Side-chain changes in a minibinder for a Post-SET domain-containing protein

The starting design is an 89-residue minibinder that lays its strands, loops and third helix against a Post-SET domain-containing protein from Bacillaceae. All structures and effects on binding here are a prediction model's estimates, not measurements.

Target sequence: MKVGEAVEQSPLLVEVLPSLAKQIKNYFTNNISRFELGIQVDTLRIKTLCDCGEPDCGSFYLTTYEEDRDIEEFNLDGIGTIETQNGLITFIEIFPSPEGNHIRNTLKDNGVLY

Starting design: NVMERLAKKYKSVNRSKEYVSVNINLGKITIRPFQFNSGTLRLKISRGHRSSREEILEAKEKLKKLGKEFPEFKELVKEKIKYAEEFLQ

Predicted structure:
């Protein structure tokens, strides 16, 4: 029986959701030539889960999130929506998604809170 | 078309193969109407971190206005107001 596993705050996206991170990097690098955003993915840390109550939501906020300024929105077909603020990725919307519950639980298992 | 009216008013639109959505930003709370290709409407309330009571009350008022101005969302708004009230006490 395991006792007292460490709970990490603000884990790296690439470590906890490597497949999603790879898909996002591929989008920015190969689909729309926003290489600076693609490189940024490797540095992103997850701050909080979306607290919307929808069972098919796996959306989350990154530690870069602040109030709205200079927002860009990117729709990644089959994946979700990415928002940036001032050139920084701040929010990844996974909704509605059959993988939403899995993503949320994976993030919870890695210490991400609401 | 309700989503066109919403997109124009809030200067926001996200389009996918399955739906159109609009972001209505209220500081750290975002109200997100969706319309799917089937015509089905959904309404999502997102919070970036724990919102203040003031932000939740403001979101409630915005939801009431949304349901009044965009009657297509009236029943969904009632549902989401009830959800928001759970956080207020």
């Amino acid at each position: 029986m395991k006792v007292g596993e460490a709970v990490e705050q603000s884990p790296l996206l690439v470590e906890v959701l490597p497949s999603l991170a790879k898909q996002i990097k591929n989008y920015f690098t190969n689909n729309i030539s926003r290489f600076e955003l693609g490189i940024q993915v490797d540095t992103l840390r997850i701050k909080t889960l979306c607290d919307c109550g929808e069972p098919d939501c796996g959306s989350f906020y990154l530690t870069t999130y602040e109030e709205d300024r200079d927002i860009e929105e990117f729709n990644l077909d089959g994946i979700g929506t990415i928002e940036t603020q001032n050139g920084l990725i701040t929010f990844i919307e996974i909704f509605p998604s059959p993988e939403g519950n899995h993503i949320r639980n994976t993030l919870k298992d890695n210490g991400v809170l609401y | 078309n309700v989503m066109e009216r919403l997109a124009k008013k809030y200067k926001s639109v996200n389009r996918s193969k399955e739906y159109v959505s609009v972001n209505i930003n209220l500081g750290k709370i975002t109200i997100r109407p969706f319309q799917f290709n089937s015509g089905t409407l959904r309404l999502k309330i997102s919070r970036g971190h724990r919102s203040s009571r003031e932000e939740i009350l403001e979101a409630k008022e915005k939801l009431k206005k949304l349901g009044k101005e965009f009657p297509e969302f009236k029943e969904l708004v009632k549902e989401k107001i009830k959800y928001a009230e759970e956080f207020l006490q």

The target's surface is largely acidic. Binder Arg32 and Lys44 pair with glutamates on its strands, while binder Phe34 and Phe36 rest on target Phe95 and Pro96. Binder Arg42, Arg47, Lys80 and Tyr83 meet the target loop running from Asp51 to Asp56. Each candidate makes a change to the template, the best design so far, and is compared with it.

1. Q: Binder Lys44, in the third strand, forms a salt bridge with target Glu93, hydrogen-bonds to Ser59 and lies against Cys52 and Phe95. What is the impact of K44Y on binding strength?
A: Predicted binding strength decreases sharply, and Lys44 stays. The candidate cannot be placed reliably, so its contacts are unknown. A bulky, neutral ring probably cannot replace a flexible, positive side chain beside target Glu93.

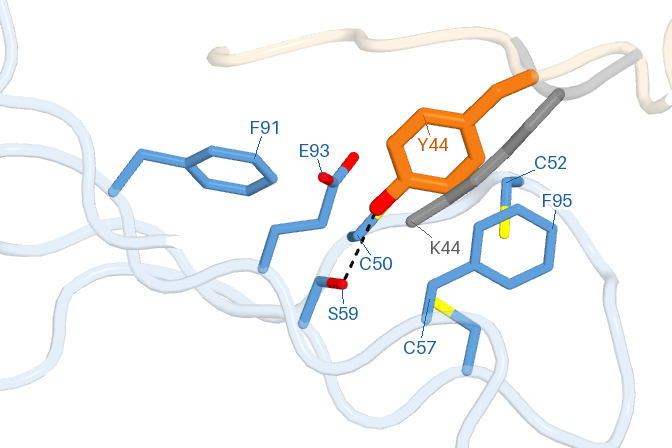
K44Y is shown with the old side chain in gray, the new in orange, and target residues, including Cys52, Ser59, Glu93 and Phe95, in blue. The close-ups each come from a single predicted structure, whose polar contacts are dashed; the text goes by what most predictions agree on, which may be fewer bonds.

2. Q: Binder Phe36, in the second strand, rests on target Pro96. Could you say whether F36W is a favourable change for binding?
A: No, it is predicted to be unfavourable and is dropped. No dependable pose emerges. Aromatic rings often stack well on proline, but tryptophan may be too large here.

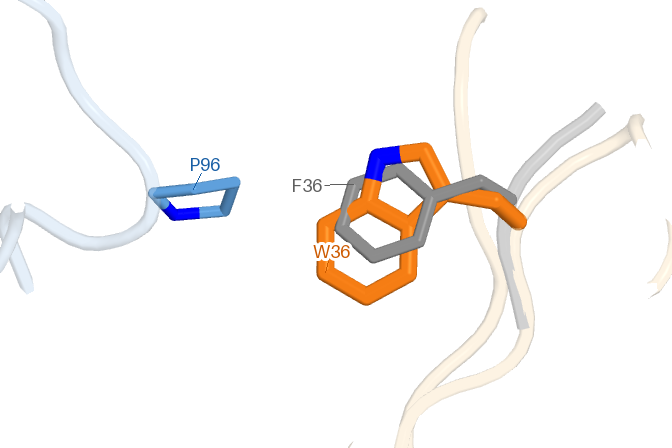
F36W is shown beside target Pro96.

3. Q: Binder Gly48, in a loop, hydrogen-bonds through its backbone to target Thr48. Up, down, or flat: binding after G48H?
A: Flat, by prediction, so the template stands. Histidine lies against target Tyr61 and Tyr65, and binder His49 reaches target Tyr114, while binder Lys44 loses its bond to target Ser59. The added contacts apparently bring no net benefit.

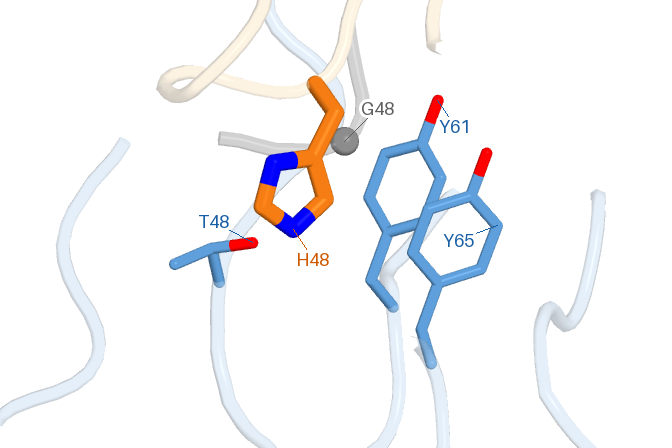
G48H is shown with target Thr48, Tyr61 and Tyr65.

4. Q: Binder Arg47, in the same loop, touches target Asp51 and forms a salt bridge with it. Could R47Y give the binder a tighter hold?
A: No, the modelled hold stays similar, and Arg47 remains. Tyrosine still touches target Asp51 and bonds to it through the backbone, perhaps offsetting the lost charge pair.

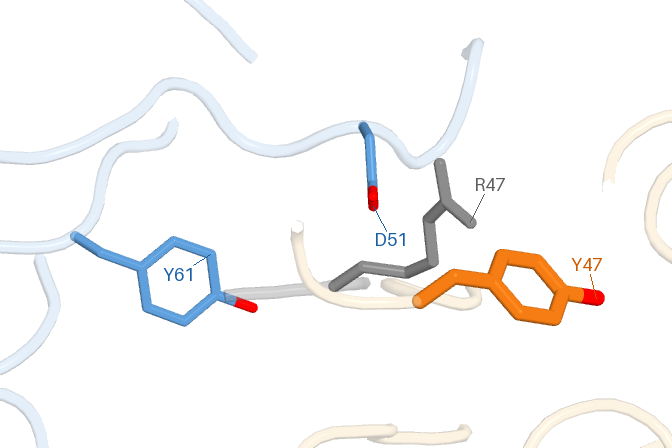
R47Y appears beside target Asp51 and Tyr61.

5. Q: Binder Tyr83, in the third helix, hydrogen-bonds to the backbone of target Asp51 and Gly53 and sits against Cys52 and Gly53. How does Y83W affect binding strength?
A: Computed binding strength is essentially unaffected, and the change is not kept. Tryptophan loses those bonds and only grazes target Asp51. The contacts do not explain why this costs so little.

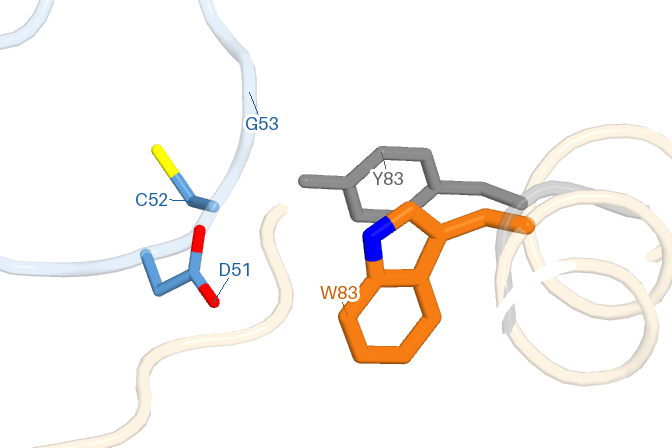
Y83W is shown with target Asp51, Cys52 and Gly53.

6. Q: Binder Tyr83 thus still bonds to the backbone of target Asp51 and Gly53. Would you call Y83R a favourable change?
A: It is predicted to be neutral, and tyrosine stays. Arginine bonds to the backbone of target Asp51 and Cys52 and forms a salt bridge with Asp51, plausibly an even exchange of polar contacts.

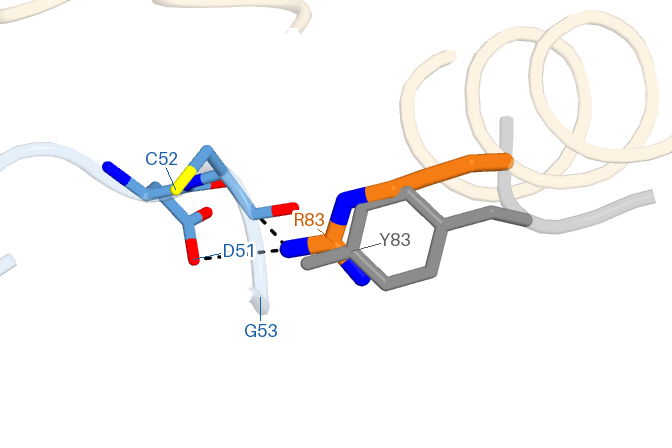
Y83R is shown with target Asp51, Cys52 and Gly53.

7. Q: Binder Phe34, in the second strand, leans on target Phe95. Up, down, or flat: binding after F34R?
A: Flat in the model, leaving the template as it is. Arginine pairs with target Glu93 instead, and binder Asn23 loses its hydrogen bond to target Glu83. The new salt bridge may roughly repay the lost aromatic packing.

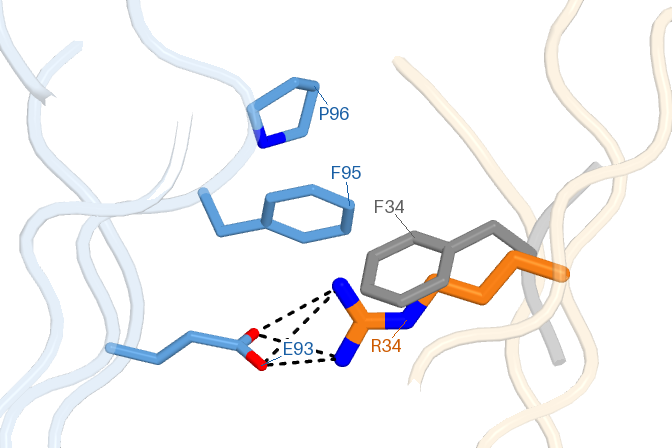
F34R appears near target Glu93, Phe95 and Pro96.

8. Q: Binder Arg50, in a loop, has no lasting contact with the target. Could R50Q tighten the hold?
A: No, the expected hold stays similar, and Arg50 remains. Glutamine also finds no consistent partner, which probably explains why removing the charge matters little in this template.

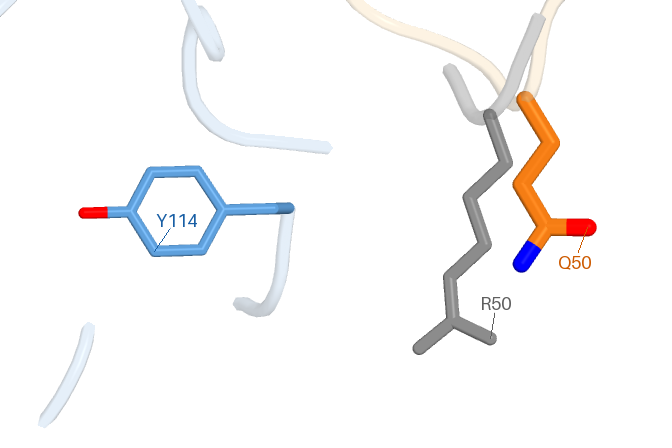
R50Q is shown with target Tyr114.

9. Q: Binder Gly48 offers only its backbone hydrogen bond to target Thr48. What is the impact of G48F on binding strength?
A: Predicted binding strength increases greatly, and this candidate becomes the template. Phenylalanine lies against target Asp51 and bonds to it through the backbone. Binder Ser46 now touches target Cys52, and binder Arg47 reaches target Tyr61 and Tyr65, although binder Asn23 and Arg32 let go of target Glu83. The ring may help by reseating the whole loop, in a way the more polar histidine does not.

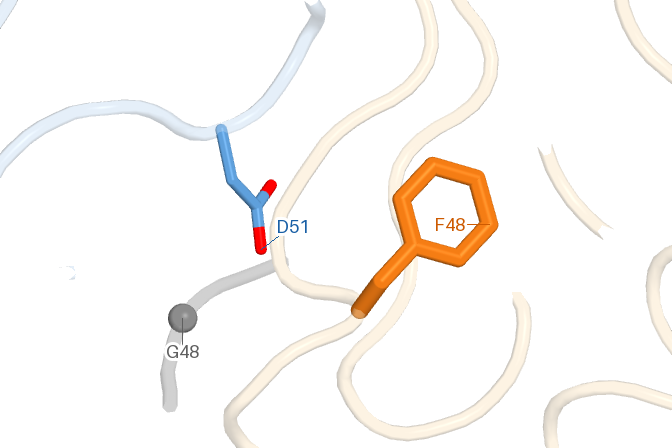
G48F is shown at target Asp51, with the old binder overlaid on the new pose.

10. Q: Binder Phe48 now meets target Asp51 through packing and a backbone bond. Could you say whether F48N is favourable for binding?
A: No, it is predicted to be strongly unfavourable, and Phe48 stays. Asparagine engages target Tyr61 instead, and binder Ser46 leaves target Cys52. Histidine also settles on target Tyr61, which suggests that these polar side chains favour a less useful arrangement of the loop.

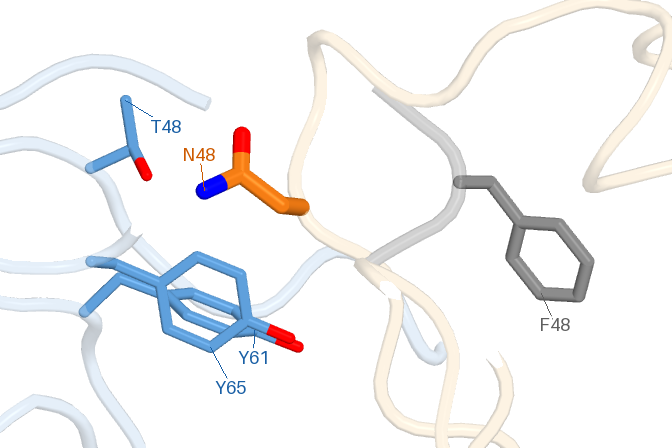
F48N is shown with target Thr48, Tyr61 and Tyr65, the old binder overlaid on the new pose.

11. Q: Binder Lys28, in a loop, lies against target Glu67. Up, down, or flat: binding after K28H?
A: Flat, as computed, so lysine is retained. Histidine touches the same glutamate, suggesting that this contact does not need a full positive charge.

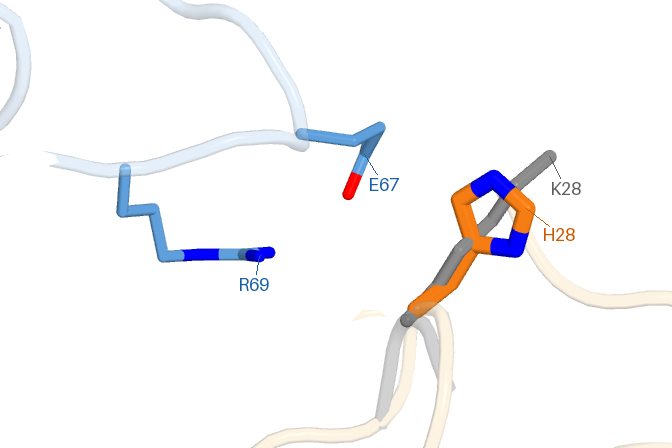
K28H appears beside target Glu67 and Arg69.

12. Q: With Phe48 in the binder, its Tyr83 still bonds to the backbone of target Asp51 and Gly53. Could Y83R give a tighter hold in this setting?
A: No, the predicted hold again stays similar, and the change is set aside. Arginine bonds to the backbone of target Asp51 and Cys52 and rests on Cys52, this time without a salt bridge. The position seems tolerant of different large side chains.

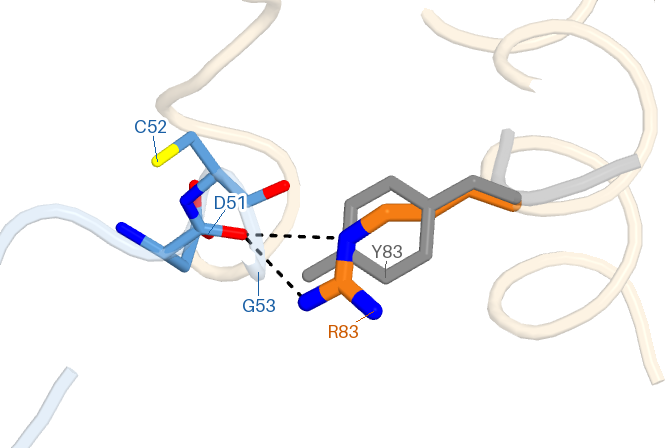
Y83R is drawn beside target Asp51, Cys52 and Gly53.

13. Q: Binder Arg47 now lies on target Tyr61 and Tyr65, hydrogen-bonds to Tyr65, pairs with Glu67 and bonds through its backbone to Asp51. What does R47G do to binding strength?
A: Modelled binding strength is about the same, and Arg47 stays. Glycine keeps the backbone bond, while binder Arg50 leaves target Thr48 and Tyr114 for Tyr61 and Tyr65. That neighbour may be covering for the missing side chain.

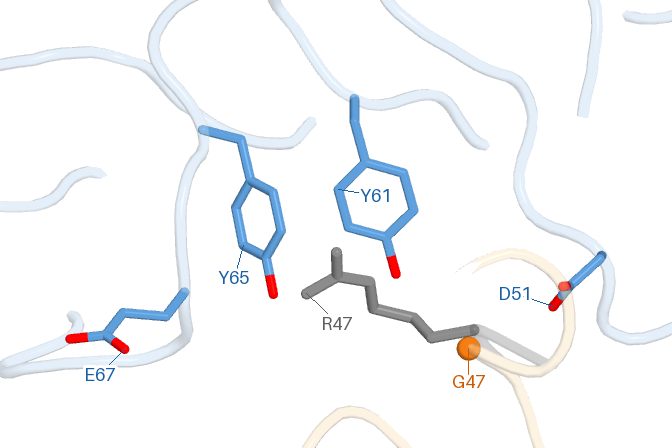
R47G is shown with target Asp51, Tyr61, Tyr65 and Glu67.

14. Q: Binder Lys28 still touches target Glu67. Is K28E, which reverses the charge, a favourable change?
A: It is predicted to be neither favourable nor harmful, and is not adopted. Glutamate makes no persistent target contact, and binder Arg47 loses its hydrogen bond to target Tyr65. Together with the histidine result, this suggests that binder position 28 contributes little.

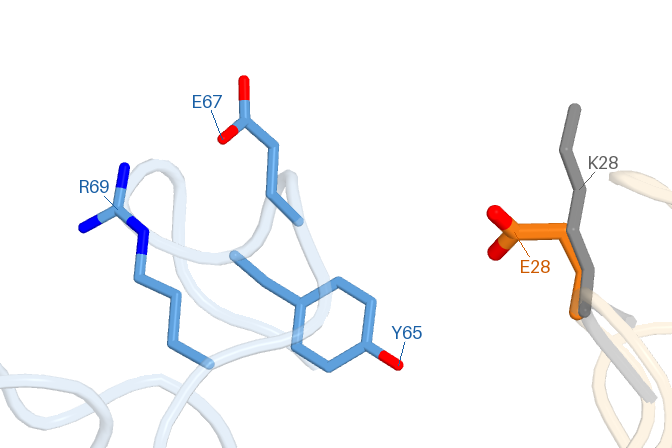
K28E appears with target Tyr65, Glu67 and Arg69.

15. Q: Binder Arg42, in the third strand, forms salt bridges with target Glu54 and Asp56 and rests on Phe95. Up, down, or flat: binding after R42L?
A: Flat is the prediction, so the template stands. Leucine loses the salt bridges but stays against target Phe95, and binder Ser46 gains a hydrogen bond to target Tyr61. The charge pairs may add little, as often happens where water competes for them.

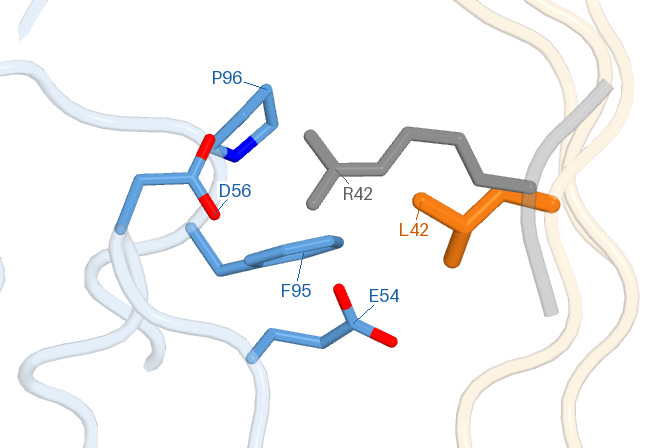
R42L is shown with target Glu54, Asp56, Phe95 and Pro96.

16. Q: Binder Arg32, in the second strand, now pairs only with target Glu93. Could R32K give the binder a tighter hold?
A: Yes, a tighter hold is predicted, and this candidate becomes the template. Lysine forms salt bridges with target Glu73, Glu83 and Glu93, while binder Ser46 trades its contact with target Cys52 for a hydrogen bond to Tyr61. The charge is unchanged, so lysine's compact tip probably fits among the glutamates better than arginine's broad, flat one.

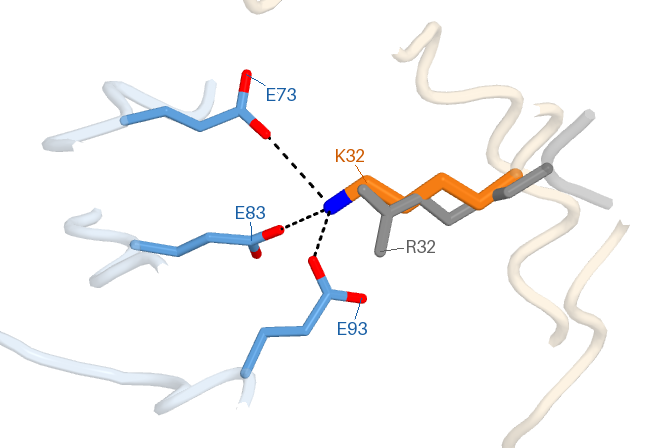
R32K is shown with target Glu73, Glu83 and Glu93.

The best design overall carries G48F/R32K. It is predicted to bind far better than the starting design, and its interface is modelled with confidence.

Final design: NVMERLAKKYKSVNRSKEYVSVNINLGKITIKPFQFNSGTLRLKISRFHRSSREEILEAKEKLKKLGKEFPEFKELVKEKIKYAEEFLQ

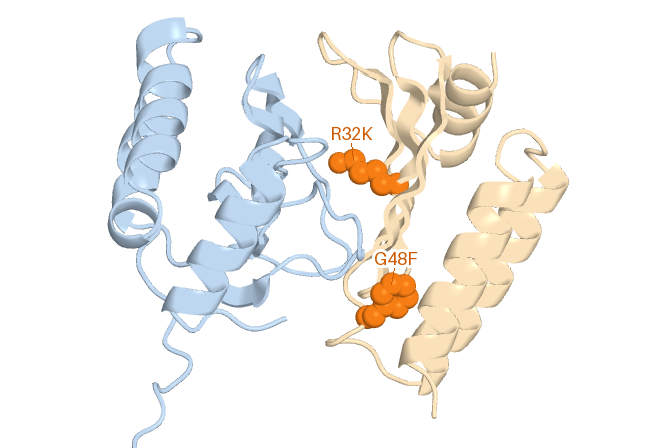
The final complex is shown with the target in pale blue, the binder in pale orange and the G48F/R32K side chains as orange spheres.

What does this target want from a binder? The predictions favour lysines at binder positions 32 and 44, facing the glutamates on the target's strands, and phenylalanine at binder position 36, against target Pro96. They strongly favour phenylalanine at binder position 48, in a loop whose Arg47, Phe48 and His49 all hydrogen-bond through the backbone to target Asp51.

The predictions argue against tyrosine at binder position 44, tryptophan at 36 and asparagine at 48, where glycine and histidine also fall short of phenylalanine. Binder positions 28, 34, 42, 47, 50 and 83 tolerate the changes tried, each taken singly. Acidic as this surface is, extra positive charge alone brings no predicted gain, and the shape and placement of each side chain appear to matter more.